Client: The target is the Gfo/Idh/MocA-like oxidoreductase C-terminal domain-containing protein from Burkholderiaceae.

Target sequence: MKVISHLDKVRRMAVLRQRLNPLADFELWFGTTLTASINVFNATLHLTGLTREDPVFSTIPGVHVVKQPDGSYARELRGLGDVSHVGWPEIEGEVPQAVRQLEHALHTIEHYRDPCVRGDRVPTQAIVDECEQAFTQVMYTFEQGLKGTEYENRESSAQSREHRDVAEASRRR

Starting minibinder: MKKKYVEVFAEDFSFPFSIDEEREKKIEEIRDSGLSDEEAAEKVFKLVSGHEPDFPFKGFYIL

Structure prediction before any mutation:
């Protein structure tokens, strides 16, 4: 997936996250937090040249659901060139320190998914605080990684352009 | 007996939500209501999350 597409997803998840109560809305709060973090990680891997923006099979499928002829849904295995989990596929060669920091932060968030979202562990404020601290590190590292690229300040500009486009459409009516 | 989930999906991401029997029945009513897949997914997302959808969801399934 293109870096700009990852940036758009990070922005959309951040907007949704801002209106959630992390404990009352834990499943959605966690989902948006993890999805944003995975998109940051993939964008960083593309920008550092460790992975390609082109559609390439990952070794673990992104979960894609496809409507079957009988009206049911099934999971299909599809790779888009992005990694689906930290350390899979294994990234060959030396990695920048920023990539290692993202790996650690993303793993801190991800390991709560099975027990708290898929399992019976009740999320606590301590779990929320740990995930939030890790996510703050993800976003900080990402913003540092955008400096000097064509994507620097695009997050702010994309939001301002979105508001302007809506205003223009309203005037034409 | 096992815990059930609904997964509401877009093109390249999804959100899982735990559901009980009451919610499962309401989701099945939405599925059977004659709405498009996208419209049904938006209603299911609002039901299970309590929030308006910010994304063009494509569908959902129960695990």
């Amino acid at each position: 997936m293109k870096v700009i597409s990852h940036l758009d997803k990070v922005r959309r998840m951040a907007v949704l996250r801002q209106r959630l109560n992390p404990l009352a809305d834990f499943e959605l709060w966690f989902g948006t937090t993890l999805t944003a973090s995975i998109n940051v990680f993939n964008a960083t891997l593309h920008l550092t040249g460790l992975t390609r923006e082109d559609p390439v099979f990952s070794t673990i499928p992104g979960v894609h659901v496809v409507k079957q002829p009988d009206g049911s849904y099934a999971r299909e295995l599809r790779g888009l060139g992005d990694v689906s989990h930290v350390g899979w596929p294994e990234i060959e060669g030396e990695v920048p320190q920023a990539v290692r920091q993202l790996e650690h932060a993303l793993h801190t968030i991800e390991h709560y998914r099975d027990p708290c979202v898929r399992g019976d562990r009740v999320p606590t404020q301590a779990i929320v605080d740990e995930c939030e601290q890790a996510f703050t590190q993800v976003m900080y590292t990402f913003e540092q990684g955008l400096k000097g690229t064509e994507y620097e300040n695009r997050e702010s500009s994309a939001q301002s352009r979105e508001h302007r486009d809506v205003a223009e459409a309203s005037r034409r009516r | 007996m096992k815990k059930k989930y609904v997964e509401v999906f877009a093109e390249d991401f999804s959100f899982p939500f735990s559901i009980d029997e009451e919610r499962e029945k309401k989701i099945e009513e939405i599925r059977d209501s004659g709405l498009s897949d996208e419209e049904a997914a938006e209603k299911v997302f609002k039901l299970v999350s309590g929030h308006e959808p910010d994304f063009p969801f494509k569908g959902f399934y129960i695990l």

Consultant: Every structure and binding outcome here is a computer prediction rather than a measurement.

Client: The first mutant carries Phe9Ala and Phe45Ala. In the binder's first strand, Phe9 rests against target Val65 and Tyr73; in its second helix, Phe45 meets target Leu28. Is binding increased, decreased or unchanged?

Consultant: Greatly decreased, in the prediction. No reliable bound arrangement emerges, probably because alanines cannot cover the hydrophobic surfaces that the rings do.

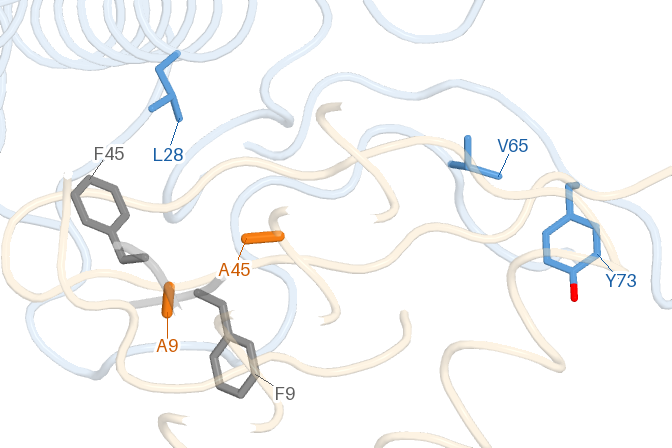
Phe9Ala and Phe45Ala near target Leu28, Val65 and Tyr73, with old side chains gray, new ones orange and target residues blue. Dashes in these pictures mark polar contacts in a single prediction; the text counts only contacts that most of the models share.

Client: What do Phe17Lys and Lys58Glu do to binding? Phe17, in the second strand, lies against target Glu27 and Leu28; Lys58, in the third, grazes target Tyr73.

Consultant: They weaken predicted binding severely, leaving the binder's placement uncertain. Putting a charge against target Leu28 is a plausible cause, though the two changes cannot be separated.

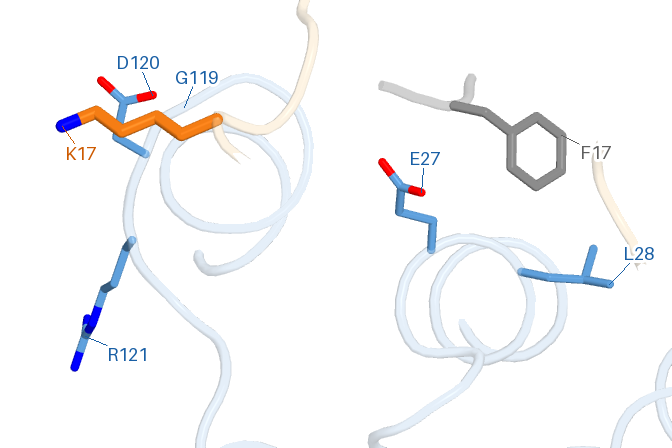
Phe17Lys overlaid on the earlier pose, near target Glu27 and Leu28.

Client: The binder's loop residue Phe13 touches target Lys9, Met13 and Thr35, and second-strand Ser18 hydrogen-bonds to target Glu27. Following Phe13Glu and Ser18Lys, how does the mutant compare with the start?

Consultant: It is predicted to bind far worse, with no dependable docking. Glutamate probably makes a poor substitute for a ring lying on methionine.

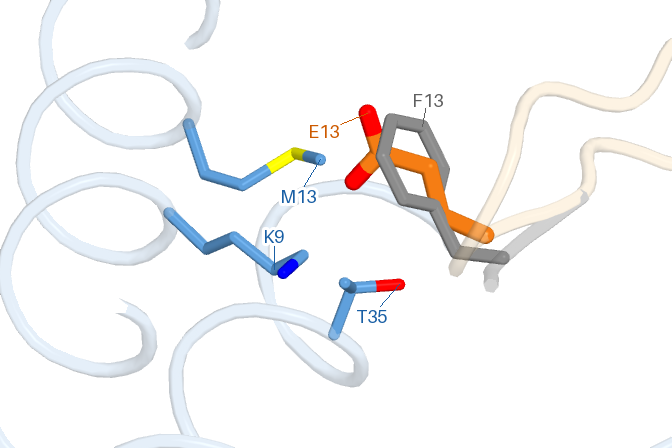
Phe13Glu overlaid on the earlier pose, near target Lys9, Met13 and Thr35.

Client: Take Lys3Arg and Pro16Glu. Loop residue Lys3 bonds to the target's Gly119 backbone and pairs with its Asp120; second-strand Pro16 sits on target Val117. True or false: this mutant loses binding.

Consultant: False; predicted binding rises greatly, and this becomes the working design. Glu16 forms salt bridges with target Arg113 and Arg118, while Arg3 only skims the target. Binder Ser18 gains hydrogen bonds to the target backbone at Val117 and Gly119, though binder Tyr5, Phe9 and Asp37 each lose a contact. An acid beside those arginines seems the likeliest benefit, but it arrives together with Arg3.

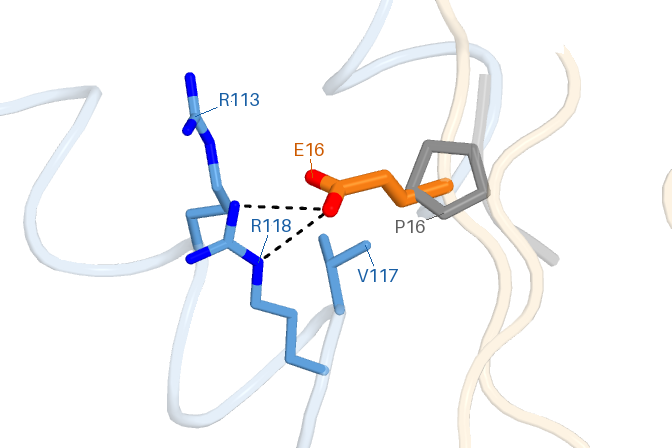
Pro16Glu beside target Arg113, Val117 and Arg118.

Client: Does Phe45Tyr with Glu52Asp weaken or strengthen the association? Helical Phe45 touches target Leu28, while loop residue Glu52 has no lasting target contact.

Consultant: It strengthens the predicted association, so both changes join the working design. Tyr45 still meets target Leu28 and Asp52 still has no steady partner, so the contacts do not explain the gain.

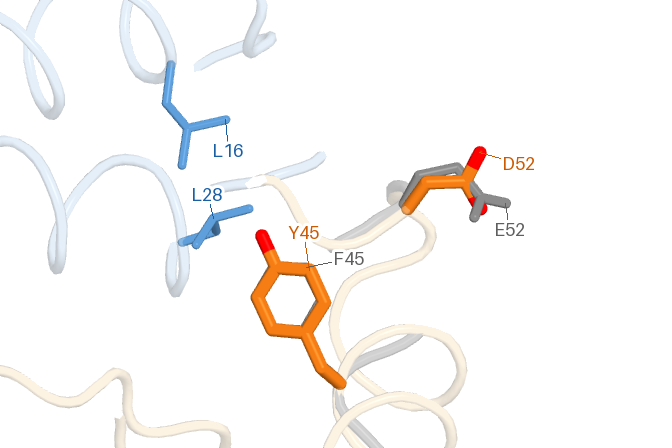
Phe45Tyr and Glu52Asp, with the old binder overlaid on the new pose and target Leu16 and Leu28 shown.

Client: Classify the effect of Phe13Ser and Glu16Val on binding. Binder Phe13 now contacts target Met13 and Thr35, and Glu16 pairs with target Arg118.

Consultant: Sharply decreased, as modelled, with no trustworthy complex. Removing both a packing ring and a salt bridge probably explains it, in unknown shares.

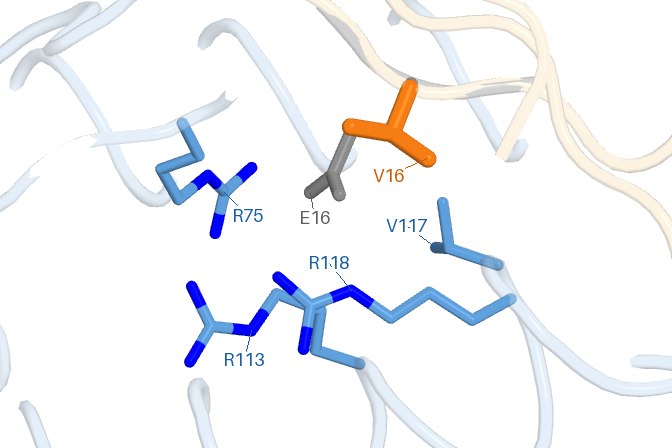
Glu16Val overlaid on the earlier pose, near target Arg113, Val117 and Arg118.

Client: In the binder's first strand, Glu7 pairs with target Arg75, and Phe9 covers target Val65 and Tyr73. What do Glu7Trp and Phe9Ala do?

Consultant: They weaken predicted binding. Trp7 merely brushes target Arg118, Ala9 makes no steady contact, and the binder shifts. Despite some new contacts, its Ser18 loses the bonds to target Val117 and Gly119. The original acid and ring may help hold the sheet in position.

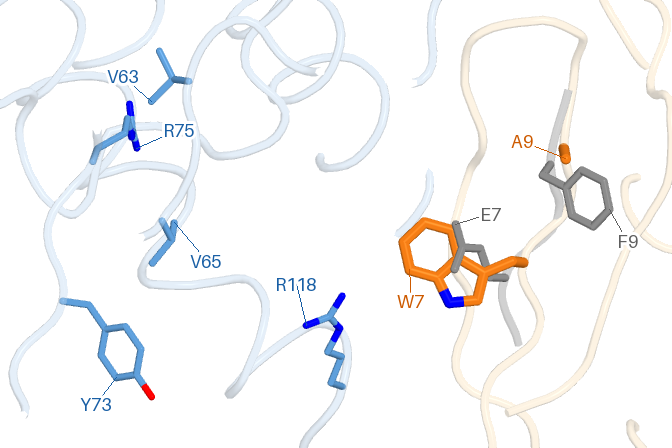
Glu7Trp and Phe9Ala near target Val65, Tyr73, Arg75 and Arg118.

Client: First-strand Tyr5 leans on target Arg118, and Lys58 grazes target Tyr73. After Tyr5Ser and Lys58Met, how does the binder compare with the working design?

Consultant: It is expected to bind worse. Neither new residue holds a target contact, and binder Ser18 again lets go of target Val117 and Gly119. Tyrosine's broad face may steady the arginine between them.

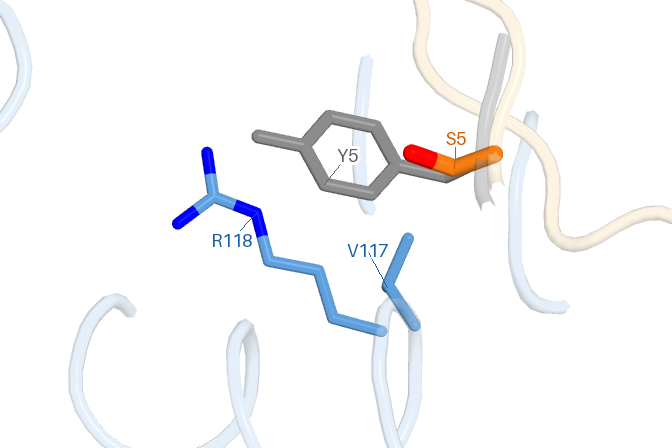
Tyr5Ser beside target Val117 and Arg118.

Client: True or false: Glu11Lys with Tyr45Gln would cost binding. Loop residue Glu11 has no regular target partner, and Tyr45 lies on target Leu28.

Consultant: True, and the predicted loss is large. Lys11 stays unengaged and Gln45 hardly reaches target Leu28. Binder Ser18 loses those same bonds, and binder Asp54 loses its salt bridge to target Arg19. Polar glutamine probably covers leucine poorly, though the charge reversal could contribute.

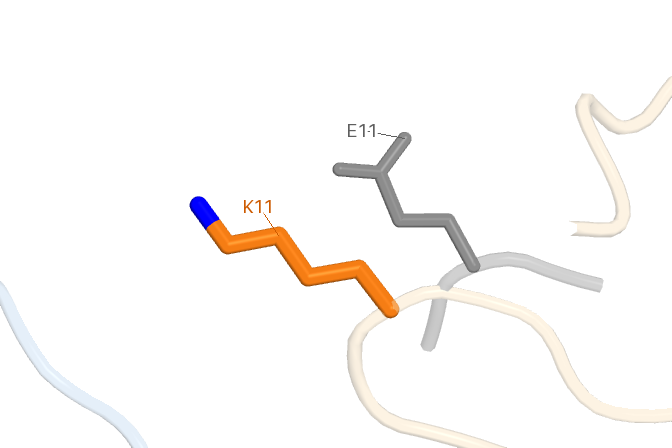
Glu11Lys, with no target residue near enough to draw.

Client: Ser18 bonds to target Glu27, Val117 and Gly119. The binder's loop residue His51 touches target Leu20 and Leu28 and hydrogen-bonds to target Asp25. Do Ser18His and His51Ile weaken or strengthen the association?

Consultant: They weaken it, by prediction. His18 bonds to all of serine's partners, but Ile51 touches only target Leu16. That suggests the loss lies with position 51, where an isoleucine side chain cannot hydrogen-bond.

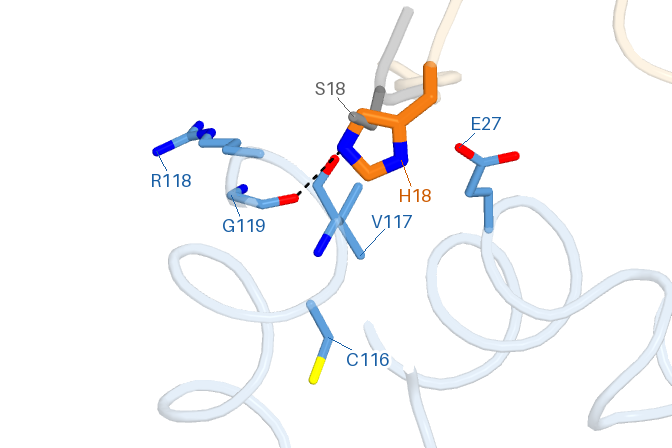
Ser18His among target Glu27, Val117 and Gly119.

Client: How would you classify binding with Phe9Leu and Glu11Trp? Phe9 sits against target Val65 and Tyr73, while Glu11 holds nothing on the target.

Consultant: Decreased, in the prediction. Neither replacement makes a lasting contact. Since alanine also lacks contact at position 9, this patch appears to need phenylalanine's reach or flat shape as well as its hydrophobicity.

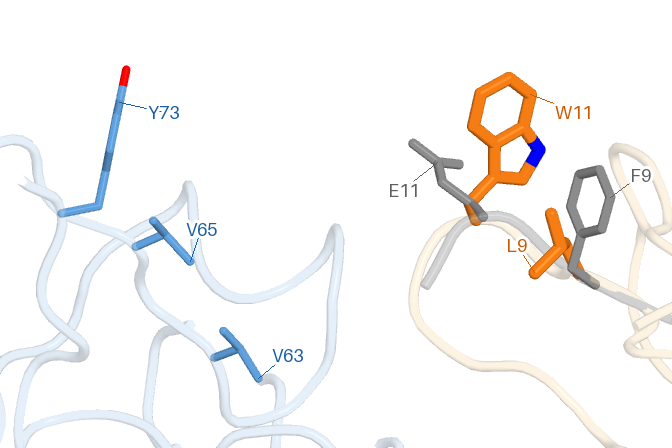
Phe9Leu and Glu11Trp with target Val63, Val65 and Tyr73.

Client: What happens to binding with Arg3Asn and Asp54Gln? Both sit in binder loops, Arg3 against target Asp120 and Asp54 paired with target Arg19.

Consultant: Nothing notable; predicted binding holds about steady, and the working design stays. Asn3 contacts target Gly119 and Asp120, and Gln54 rests on target Leu16. Either the salt bridge is dispensable or the new packing compensates.

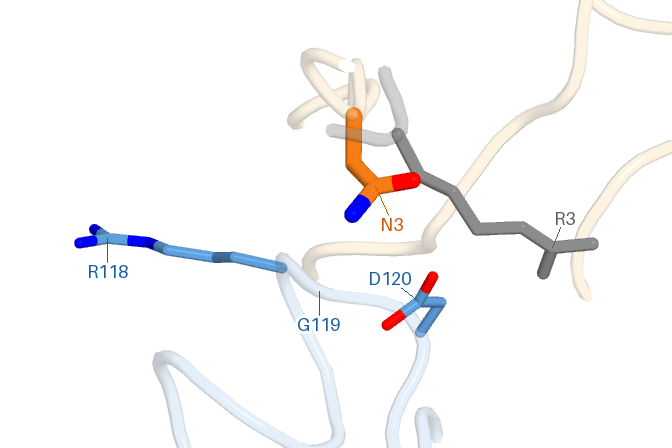
Arg3Asn beside target Arg118, Gly119 and Asp120.

Client: Second-strand Phe15 nestles among target Met13, Leu16, Leu28, Gly31 and Thr32; loop residue Phe55 covers target Arg12, Met13 and Leu16. Following Phe15Trp and Phe55Val, how does the binder compare?

Consultant: It is modelled as binding far worse than the working design, without a credible placement. Tryptophan may overfill the hollow between the target helices, valine may leave their surface uncovered, or both.

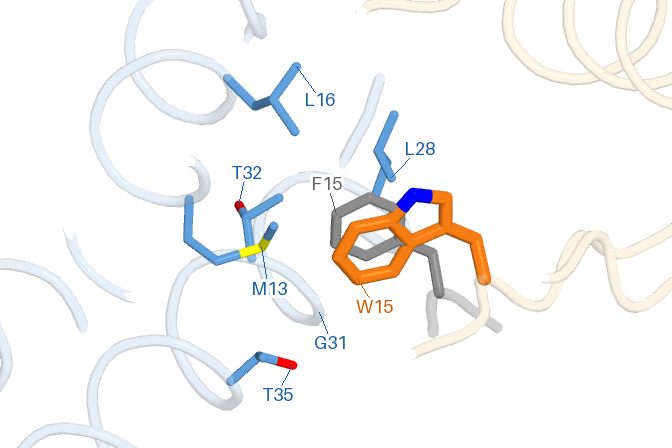
Phe15Trp among target Met13, Leu16, Leu28, Gly31 and Thr32.

Client: Loop residue Asp12 pairs with target Lys9, and its neighbour Phe13 touches target Met13 and Thr35. True or false: Asp12Trp with Phe13Met costs binding.

Consultant: True, predicted binding falls. The binder shifts, with Trp12 against target Lys9, Met13 and Thr35, and the binder's new Met13 touching only target Thr35. The added ring apparently cannot make up for the original ring and salt bridge.

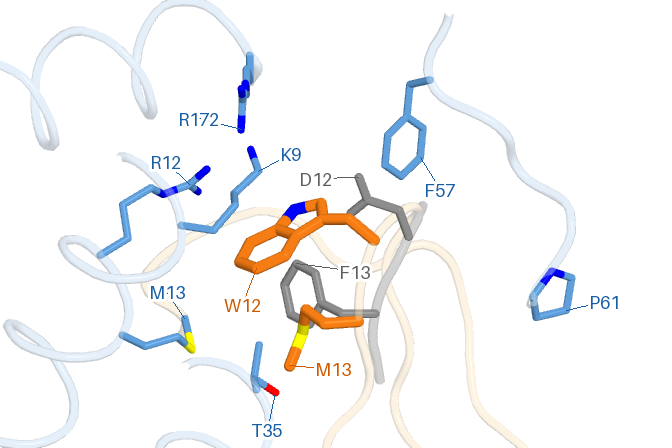
Asp12Trp and Phe13Met near target Lys9, Met13 and Thr35.

Client: Do Arg3Gln and Phe15Asn weaken or strengthen the association? Arg3 meets target Asp120, and Phe15 fills the hollow around target Met13 and Leu28.

Consultant: They weaken it greatly in the prediction, which gives no convincing complex. Since position 3 accepts asparagine in another mutant, I suspect the small polar side chain at 15, in a largely hydrophobic site.

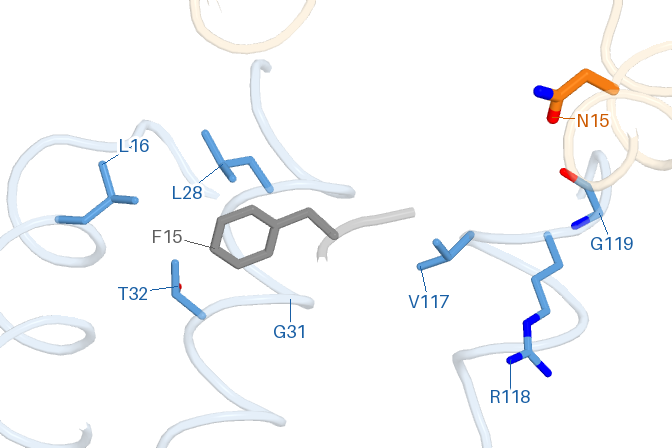
Phe15Asn overlaid on the earlier pose, near target Leu16, Leu28, Gly31 and Thr32.

Client: Tyr45 contacts target Leu28, and Asp54 pairs with target Arg19. With Tyr45Met and Asp54Tyr, is binding increased, decreased or unchanged?

Consultant: Heavily decreased, as computed. Met45 still touches target Leu28, and Tyr54 lies on target Leu16 and Arg19. The salt bridge goes, but the Asp54Gln mutant tolerates that, so the contacts leave the size of this drop unexplained.

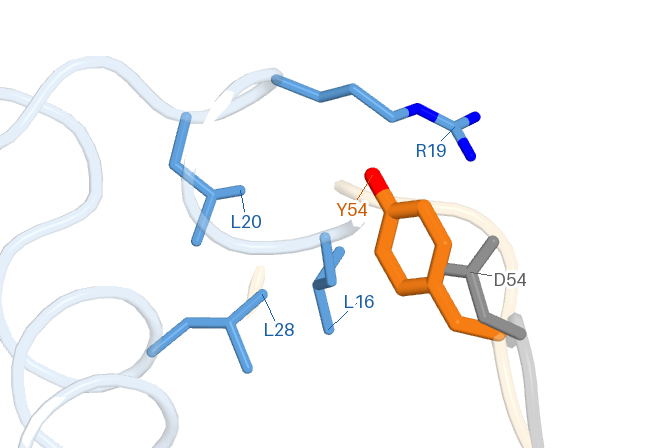
Asp54Tyr near target Leu16, Arg19, Leu20 and Leu28.

Client: What do Ala10Val and Ser18Leu do? Loop residue Ala10 has no stable target contact; Ser18 bonds to target Glu27, Val117 and Gly119.

Consultant: They weaken predicted binding severely. Val10 adds no steady contact, Leu18 only brushes the target, and binder Arg3 leaves target Asp120. Even the backbone hydrogen bonds at 18 vanish, suggesting that a branched, nonpolar side chain prevents a close approach.

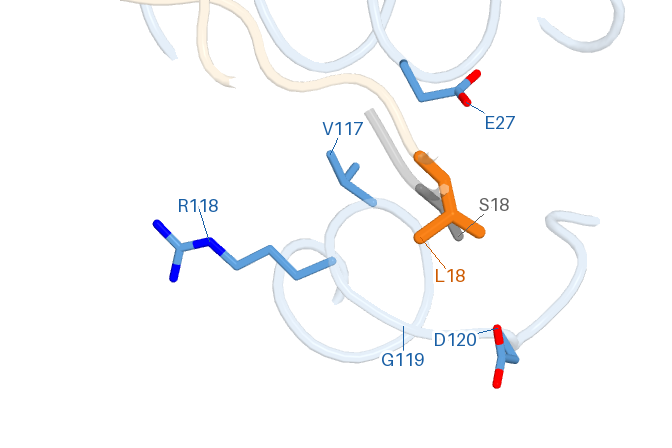
Ser18Leu near target Glu27, Val117 and Gly119.

Client: Glu11Ile and Ser18Lys replace the unengaged loop glutamate and that same hydrogen-bonding serine. How does this mutant compare with the working design?

Consultant: It is predicted to bind worse. Ile11 grazes target Thr59. Lys18 keeps the backbone bond to target Glu27 and bonds to the target backbone at Cys116 and Gly119, but the binder shifts, perhaps to accommodate the longer side chain.

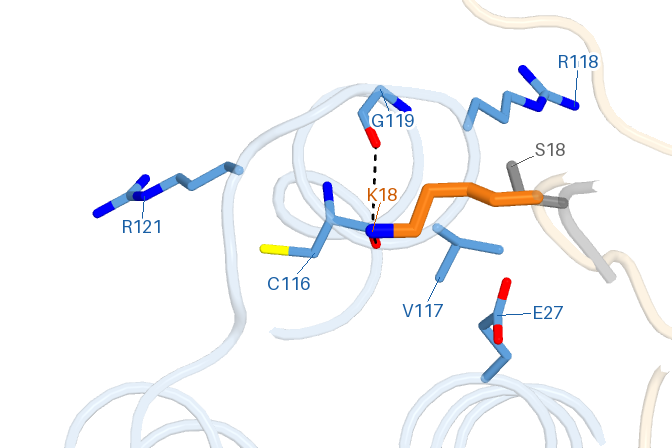
Ser18Lys among target Glu27, Cys116, Val117, Arg118 and Gly119.

Client: Which design comes out best overall?

Consultant: The one carrying Lys3Arg, Pro16Glu, Phe45Tyr and Glu52Asp, predicted to bind far better than the start: MKRKYVEVFAEDFSFEFSIDEEREKKIEEIRDSGLSDEEAAEKVYKLVSGHDPDFPFKGFYIL

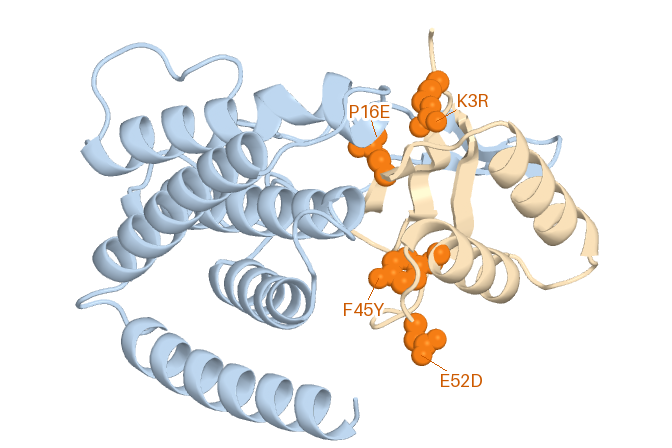
The final complex, with the target pale blue, the binder pale orange and side chains that differ from the start as orange spheres.

Client: What does this target want from a binder?

Consultant: The predictions favor aromatic cover for the target helices around Met13, Leu16 and Leu28, supplied by binder Phe13, Phe15, Phe17, Tyr45 and Phe55. Binder Phe9 adds a ring against target Val65 and Tyr73, and Tyr5 another against target Arg118.

They also favor acids facing the target's basic residues, especially binder Glu16 at Arg118, along with Glu7 at Arg75 and Asp12 at Lys9. Small, polar Ser18 suits close bonding to the target backbone, and binder His51 supplies a hydrogen bond to target Asp25. Binder positions 3 and 54 allow some polar substitutions.

Because the changes come in pairs, each preference is an inference. Still, the predictions argue against replacing those rings with small, charged or other nonaromatic side chains, enlarging Phe15, removing the acid at 16, or adding bulk at 18, especially nonpolar bulk.